Side-chain substitutions in a nanobody directed at ribosomal protein uS9

The nanobody covers a surface of small ribosomal subunit protein uS9 from Mycoplasmoides gallisepticum where helices, strands and loops meet, and where nonpolar side chains lie among charged and polar ones. All structures and outcomes described here are computed, and none has been measured.

Target sequence: MAVVTFKGLGRRKSSTALVKLTPGSGKLVINNRKAEDYFPNKIVIQDMRQPLEVTKTASIYDINVVVNGGGFTGQAGAIRLGIARALVNMNPELKKQLKQHKLVTRDARVKERKKFGLYGARRAPQFTKR

Starting nanobody (VHH) sequence: QVQLVESGGGVVQPGRSLRLSCAASGFTGRILLLGWYRQAPGKQRELVASIPIKQDAINYADSVKGRFTISRDNSKNTMYLQMNSLKPEDTAVYYCATLEFLPRRGIPDLHWGQGTQVTVSS

A model of the two together, with the target as the first chain:
Amino acid sequence: MAVVTFKGLGRRKSSTALVKLTPGSGKLVINNRKAEDYFPNKIVIQDMRQPLEVTKTASIYDINVVVNGGGFTGQAGAIRLGIARALVNMNPELKKQLKQHKLVTRDARVKERKKFGLYGARRAPQFTKR
Amino acid sequence: QVQLVESGGGVVQPGRSLRLSCAASGFTGRILLLGWYRQAPGKQRELVASIPIKQDAINYADSVKGRFTISRDNSKNTMYLQMNSLKPEDTAVYYCATLEFLPRRGIPDLHWGQGTQVTVSS
């Protein structure tokens, strides 16, 4: 029995967050803990939920996050980006509004940093203007 | 203006069935998600069933799987929830919800109905 999920990967500084959105009621769970237990500052939680507020979806998706690396600020930023990318996965037409609020960016450089990819990194990094 | 009207609620005995309807009108955009939610006294609103339209896949809460069936009739702009084998814990106000995408504005708009009471008691 498949549950529909939308995934988004966010990175900020040395933090990486994998976000899964599932139809639900707005619950936010981070590393198997309630968001309020993981980040005690409510302002941080509101900040990372901005993509859901901008798209009016905050009350209809549950958010499950696995995050690692970095510190408090980096992890919160990675989560926010991961949520935004999961929403774009849900409906690509949301990308324009999320970009206007500066909540999502195209970050091709994340893949280019895999110079140590044992499968032969896609190609030598090329840092063109973007 | 978008209007969502639920109907079909009532008082029934355990084990019986009810069928809820949600008639929708006034949309100017595309519907991204159709869903039924419920709120029991003293509890938060929870998902019962949903249809993300583009994926055309159905999600059910674990507590209702095998007993409830969501469906839709696009020609009538109506969504249904068939509730079989009702239990006292299904007692709640049931709300329909739609997530509409407005292409000119580039944002979704979330709409809720007024709710219909379902009471399951002996």

Residues are numbered sequentially along each chain, not by an antibody scheme. Each candidate is built on and compared with the current lead, the best design up to that point.

1. For phenylalanine in place of Gln55 in CDR2, the model expects binding to fall sharply. The glutamine rests against target Phe6, whereas the candidate cannot be placed on the target with confidence, so no reliable contacts explain the loss. The starting design remains the lead.

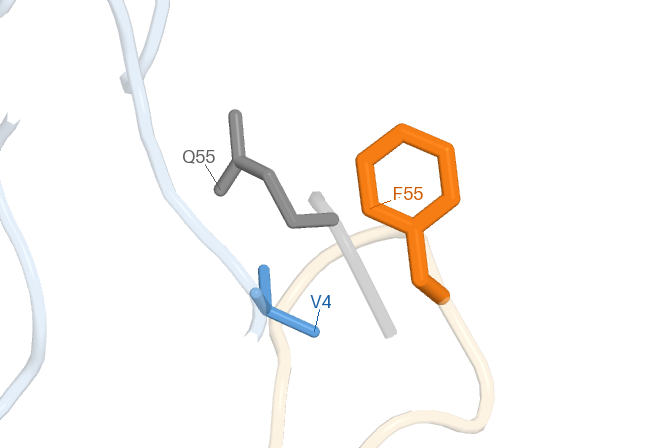
Phenylalanine in place of Gln55 near target Val4, with the earlier binder laid onto the new pose, the old side chain gray, the new one orange and target residues blue. Only one of the repeated predictions is pictured each time, with dashes for its possible hydrogen bonds; the description keeps to bonds found in a majority of the models.

2. With asparagine in place of Pro108 in CDR3, predicted target engagement is greatly improved. Proline lies against target Thr55 and Leu94. Asparagine keeps the Leu94 contact and hydrogen-bonds to the Thr55 backbone, while binder Asp109 gains a salt bridge to target Lys56. The gain probably reflects these polar links, as the amide offers a donor that proline lacks. The substitution is carried forward.

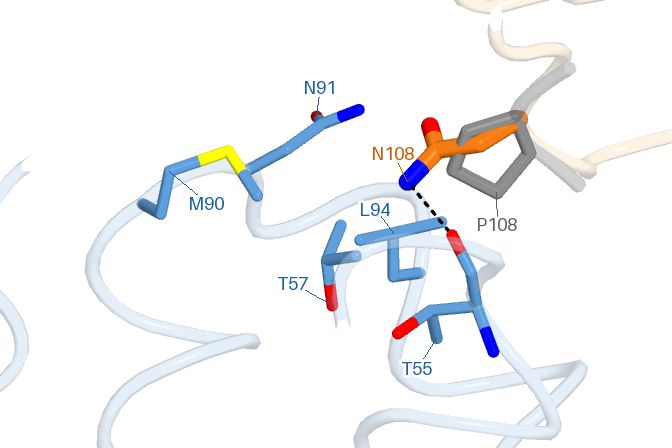
Asparagine in place of Pro108, with target Thr55, Thr57, Met90, Asn91 and Leu94.

3. With tryptophan in place of Gln55 in CDR2, computed affinity stands about level with that of the current lead. Glutamine here contacts target Val4, and tryptophan reaches both Val4 and Phe6, but binder Pro52 loses its hold on target Val4, possibly offsetting the gain. Since this lead tolerates a large ring, bulk alone is unlikely to explain candidate 1. Gln55 stays.

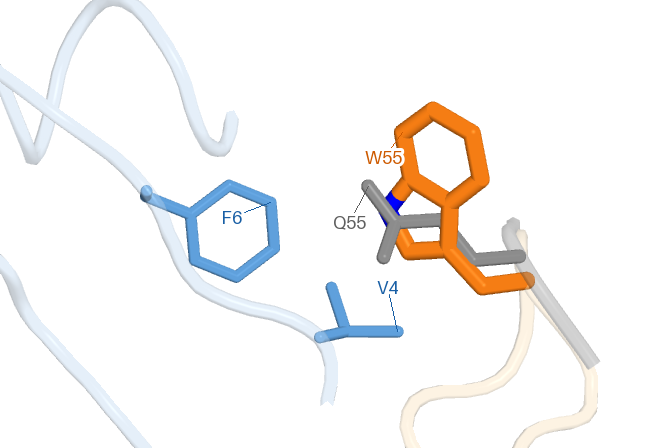
Tryptophan in place of Gln55, with target Val4 and Phe6.

4. For methionine in place of Lys54 in CDR2, the model expects binding to rise. Lysine has no stable partner on the target. Methionine only grazes target Met90, but binder Leu32 now also settles against that residue. An uncharged side chain may suit this nonpolar spot better, with part of the benefit indirect. This candidate becomes the lead.

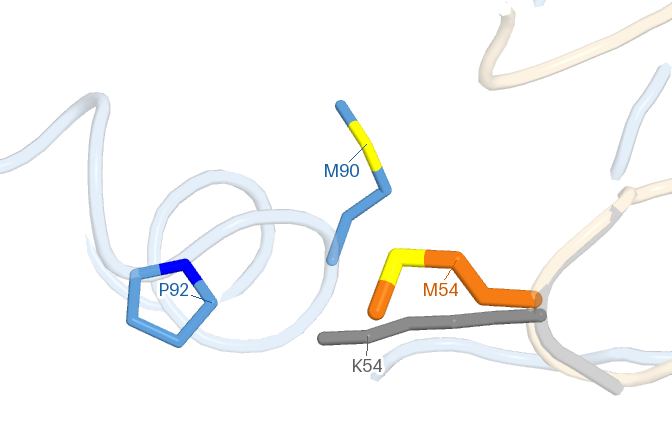
Methionine in place of Lys54, with target Met90 and Pro92.

5. With valine in place of Gly106 in CDR3, predicted engagement is greatly reduced. Glycine skims target Glu93, Leu94 and Gln97, while valine meets target Lys96. Binder Asn108 gains packing against target Thr55, but binder Leu32, Leu33 and Ile107 lose target Met90, Ile60 and Gln97, respectively. A branched side chain may disturb a loop shape that glycine permits. Gly106 is retained.

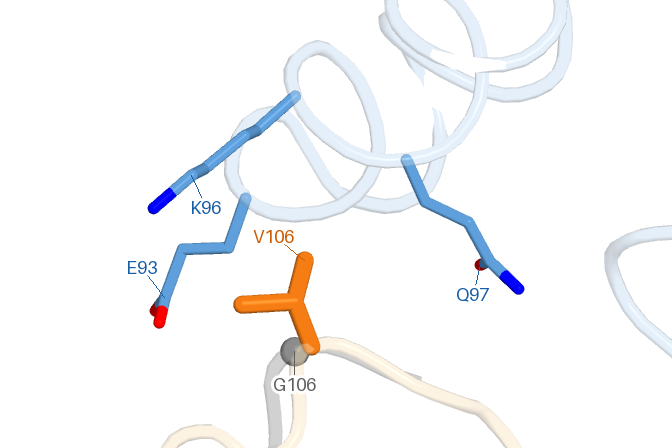
Valine in place of Gly106, with target Glu93, Lys96 and Gln97.

6. With glutamine in place of Leu99 in CDR3, computed affinity stands far below that of the current lead. Leucine sits against target Thr57 and Ile60, and the candidate has no dependable binding geometry. A polar amide is plausibly a poor cover for the target's isoleucine, although there are no new contacts to confirm this. Leu99 is kept.

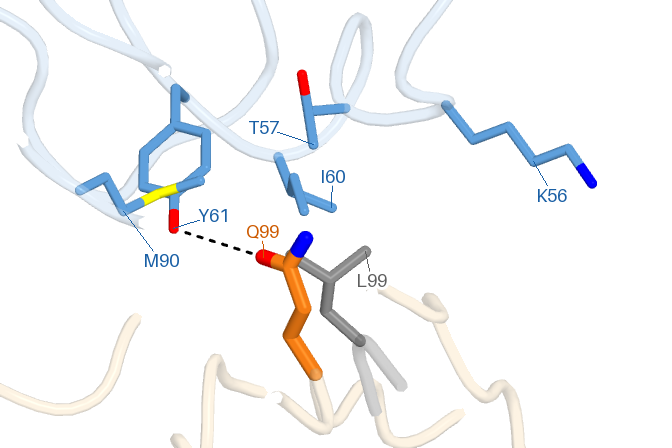
Glutamine in place of Leu99, with target Lys56, Thr57, Ile60, Tyr61 and Met90.

7. For leucine in place of Pro52 in CDR2 together with glutamate in place of Ile107 in CDR3, the model expects binding to rise. Proline reaches only target Val4, whereas leucine spans Val4, Phe6 and Pro23. Glutamate, like isoleucine, lies against target Gln97. Binder Leu33 moves from target Ile60 to Tyr61, binder Ala57 gains target Val4, and binder Leu32 loses target Met90. Fuller nonpolar coverage is a plausible cause, but this candidate cannot separate the two substitutions. Both are carried forward.

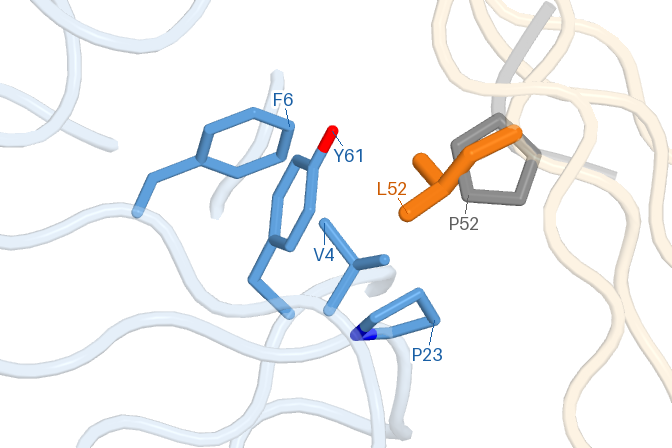
Leucine in place of Pro52, with target Val4, Phe6, Pro23 and Tyr61.

8. With tyrosine in place of Asn59 in CDR2, predicted engagement is comparable to that of the current lead. Asparagine only brushes target Val3 and Pro23. The ring packs against Pro23, but binder Leu33 loses that same partner and binder Tyr37 loses its packing on target Gly24, which suggests an even trade. Asn59 stays.

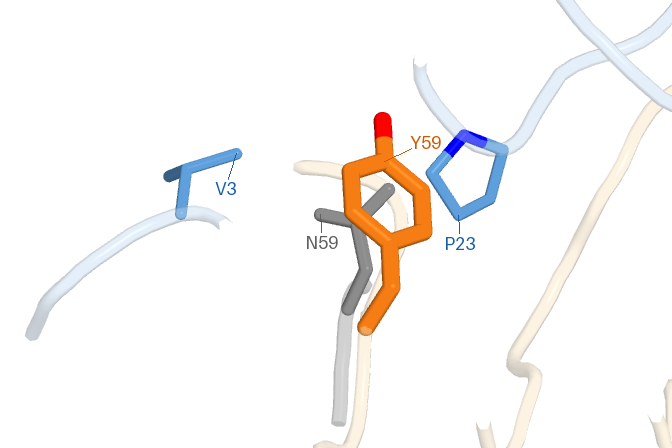
Tyrosine in place of Asn59, with target Val3 and Pro23.

9. With methionine in place of Leu34 in CDR1 and proline in place of Leu52 in CDR2, computed affinity stands below that of the current lead. Neither side chain at position 34 engages the target steadily. Proline keeps target Val4 but gives up Phe6 and Pro23. Binder Leu33 loses target Pro23 and Tyr61, and binder Gln55 loses target Phe6, although binder Asn59 gains target Pro23 and a hydrogen bond to the Val4 backbone. Thinner packing around position 52 is the likelier cause, but an indirect effect of Met34 is not excluded. Neither substitution is kept.

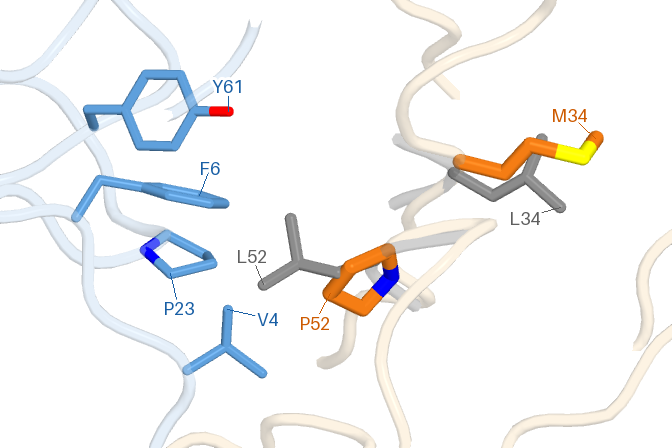
Proline in place of Leu52 and methionine in place of Leu34, with target Val4, Phe6, Pro23 and Tyr61.

10. For isoleucine in place of Leu52 in CDR2, the model expects binding to hold. Both isomers cover target Val4, Phe6 and Pro23, suggesting that nonpolar reach matters more than branching. Binder Leu33 shifts from target Tyr61 to Ile60, and binder Arg30 gains a hydrogen bond to target Asn91. The lead keeps Leu52.

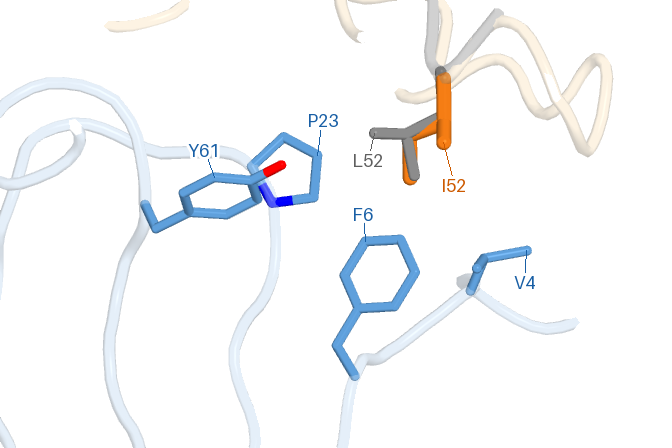
Isoleucine in place of Leu52, with target Val4, Phe6, Pro23 and Tyr61.

11. With tryptophan in place of Leu110 in CDR3, predicted engagement is greatly reduced. Tryptophan retains leucine's contact with target Ile60 and adds packing and a backbone hydrogen bond at target Lys56, but the pose shifts. Binder Ala24 meets target Phe127, and binder Arg30 lies against target Glu93 and Pro125. Meanwhile, binder Leu33 leaves target Pro23 and Tyr61, and binder Tyr37 loses its hydrogen bond to target Gly24. The new contacts seem to come at the expense of more useful ones. Leu110 stays.

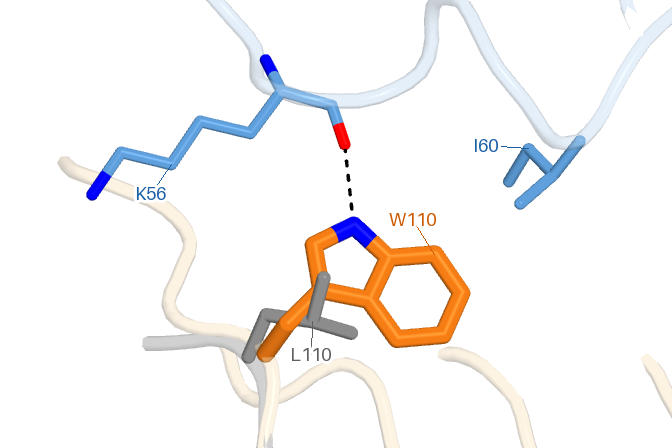
Tryptophan in place of Leu110, with target Lys56 and Ile60 and the earlier binder laid onto the new pose.

12. With glutamine in place of Asn108 in CDR3, computed affinity stands roughly level with that of the current lead. Both amides hydrogen-bond to the backbone of target Thr55, which may be the feature that counts. The longer glutamine also bonds to target Asn91 and touches Leu94, while binder Leu33 loses target Pro23 and Tyr61. Asn108 is retained.

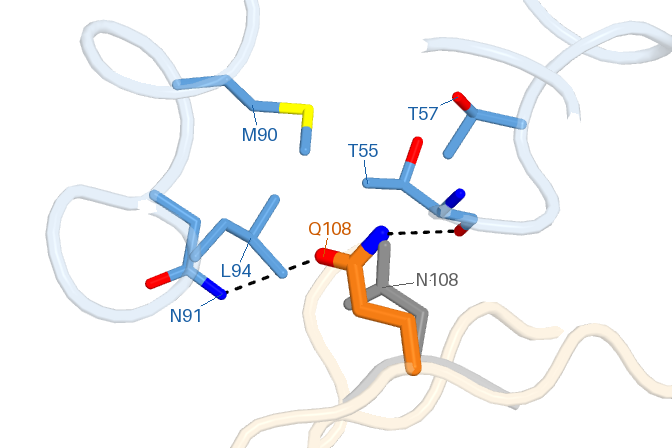
Glutamine in place of Asn108, with target Thr55, Thr57, Met90, Asn91 and Leu94.

13. For phenylalanine in place of Asn59 in CDR2, the model expects binding to change little. Glancing contacts with target Val3 and Pro23 become firmer, but binder Leu33, Tyr37 and Trp112 lose packing against target Pro23, Gly24 and Ile60, respectively. As with tyrosine, a ring here appears only to redistribute contact. The lead is unchanged.

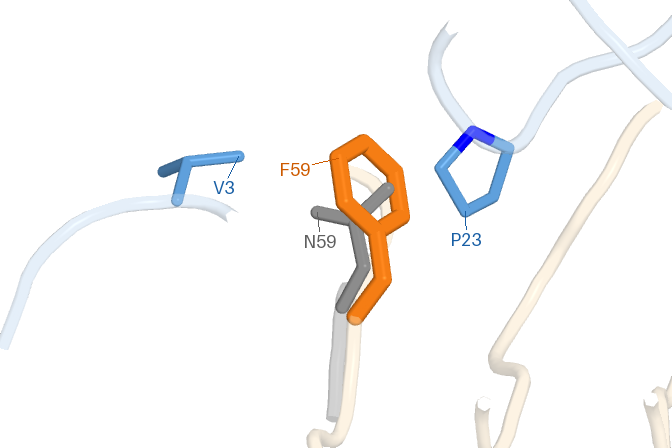
Phenylalanine in place of Asn59, with target Val3 and Pro23.

14. With aspartate in place of Arg30 in CDR1, predicted engagement is similar to that of the current lead. Arginine forms a salt bridge with target Glu93, whereas aspartate pairs with target Arg130 and rests on Leu118. Binder Ala24 and Ile31 gain target Phe127, binder Phe27 gains target Pro125, and binder Leu33 loses target Tyr61. The reversed charge finds another partner without evident advantage, and Arg30 stays.

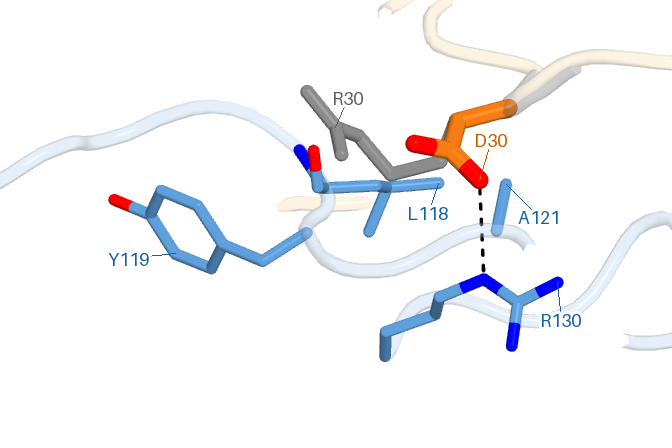
Aspartate in place of Arg30, with target Leu118, Tyr119, Ala121 and Arg130 and the earlier binder laid onto the new pose.

15. With arginine in place of Glu107 in CDR3, computed affinity stands about level with that of the current lead. Glutamate lies against target Gln97, while arginine makes only faint contact with Leu94 and Gln97, and binder Leu33 loses target Tyr61. The sign of the charge seems to matter little here. Glu107 is kept.

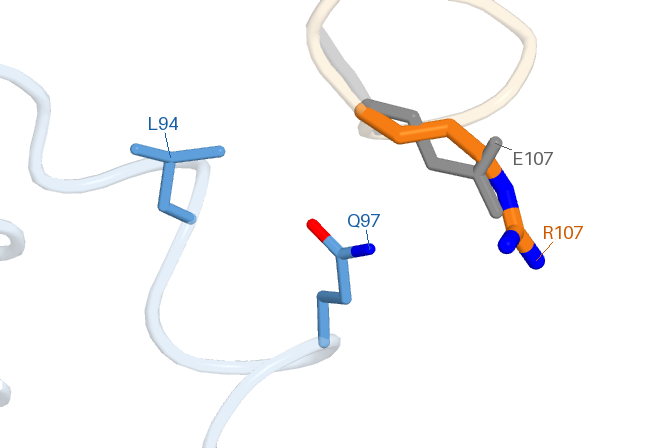
Arginine in place of Glu107, with target Leu94 and Gln97.

16. For tyrosine in place of Glu107 in CDR3, the model expects binding to hold. The ring takes over the contact with target Gln97, while binder Leu33 and Tyr37 lose packing against target Tyr61 and Gly24, respectively. The position apparently accepts very different side chains. The substitution is not carried forward.

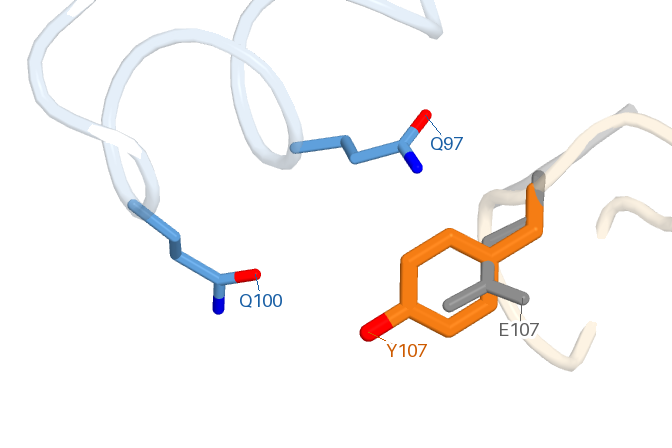
Tyrosine in place of Glu107, with target Gln97 and Gln100.

17. With serine in place of Arg30 in CDR1, predicted engagement is comparable to that of the current lead. The salt bridge to target Glu93 disappears, and serine finds no lasting partner. The bridge therefore seems to contribute little, as is common for charge pairs that compete with water. The lead keeps Arg30.

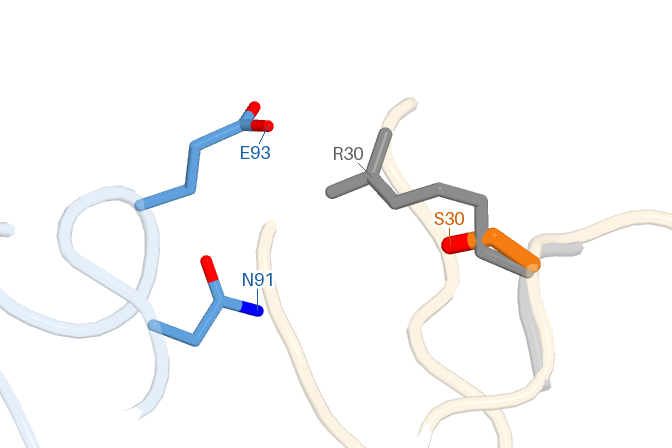
Serine in place of Arg30, with target Asn91 and Glu93.

18. With methionine in place of Ser50 in CDR2 and glutamine in place of Leu110 in CDR3, computed affinity stands far below that of the current lead. Methionine presses on target Pro23, which serine scarcely reaches. Glutamine gives up target Ile60, lies against Lys56, and hydrogen-bonds to the Lys56 backbone and to Ser59. Binder Leu33 moves from target Pro23 to Ile60, and binder Asn59 gains target Pro23 and a bond to the Val4 backbone. Binder Tyr37 and Gln55 lose packing against target Gly24 and Val4, respectively. Candidate 11 makes the loss of Leu110 a reasonable suspect, but Met50 may also contribute. Neither substitution is kept.

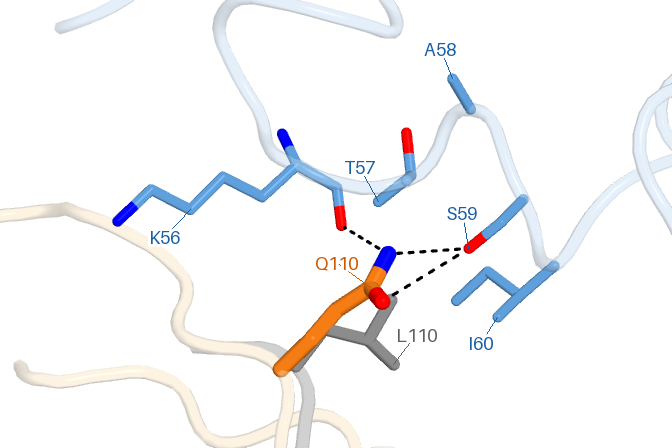
Glutamine in place of Leu110, with target Lys56, Thr57, Ala58, Ser59 and Ile60.

The best design overall is candidate 7, which differs from the start by Leu52, Met54, Glu107 and Asn108. It is predicted to bind far better than the starting nanobody, and its interface is modelled with confidence.

Final sequence: QVQLVESGGGVVQPGRSLRLSCAASGFTGRILLLGWYRQAPGKQRELVASILIMQDAINYADSVKGRFTISRDNSKNTMYLQMNSLKPEDTAVYYCATLEFLPRRGENDLHWGQGTQVTVSS

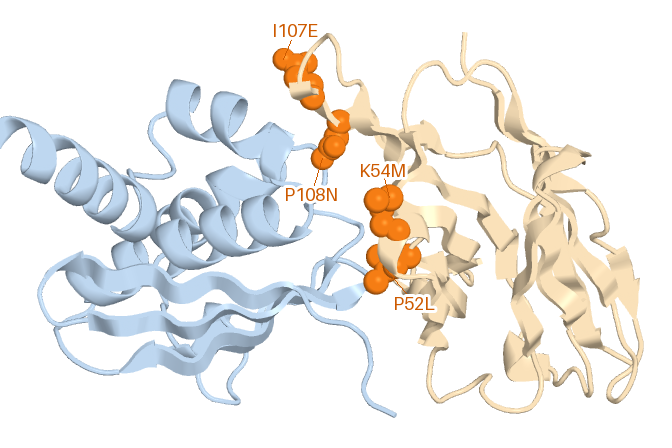
The whole final complex, with the target pale blue, the binder pale orange and the side chains that differ from the start as orange spheres.

The predictions favor a binder that covers two nonpolar patches on this target. Target Ile60 is surrounded by binder Leu99 and Leu110 and the framework residues Tyr37 and Trp112, with Tyr37 also bonding to the backbone of target Gly24. Target Val4, Phe6 and Pro23 are suited by leucine or isoleucine at binder position 52, supported by binder Leu33, Leu47, Gln55 and Ala57. Along the target's helices, the favored design has asparagine or glutamine at binder position 108 to bond to the backbone of target Thr55. Binder Asp109 pairs with target Lys56, and binder Phe101 covers target Asn91, Glu93 and Leu94. Methionine is preferred to lysine at binder position 54 despite little direct contact.

Binder positions 30, 59 and 107 tolerate the alternatives tried on the final lead without predicted gain. The predictions argue against valine at binder position 106, glutamine at 99, phenylalanine at 55, tryptophan at 110 and proline at 108. They also disfavor glutamine at 110 and proline at 52, though that evidence comes only from paired substitutions. An added contact is not enough to improve predicted binding, since it often comes with the loss of packing elsewhere.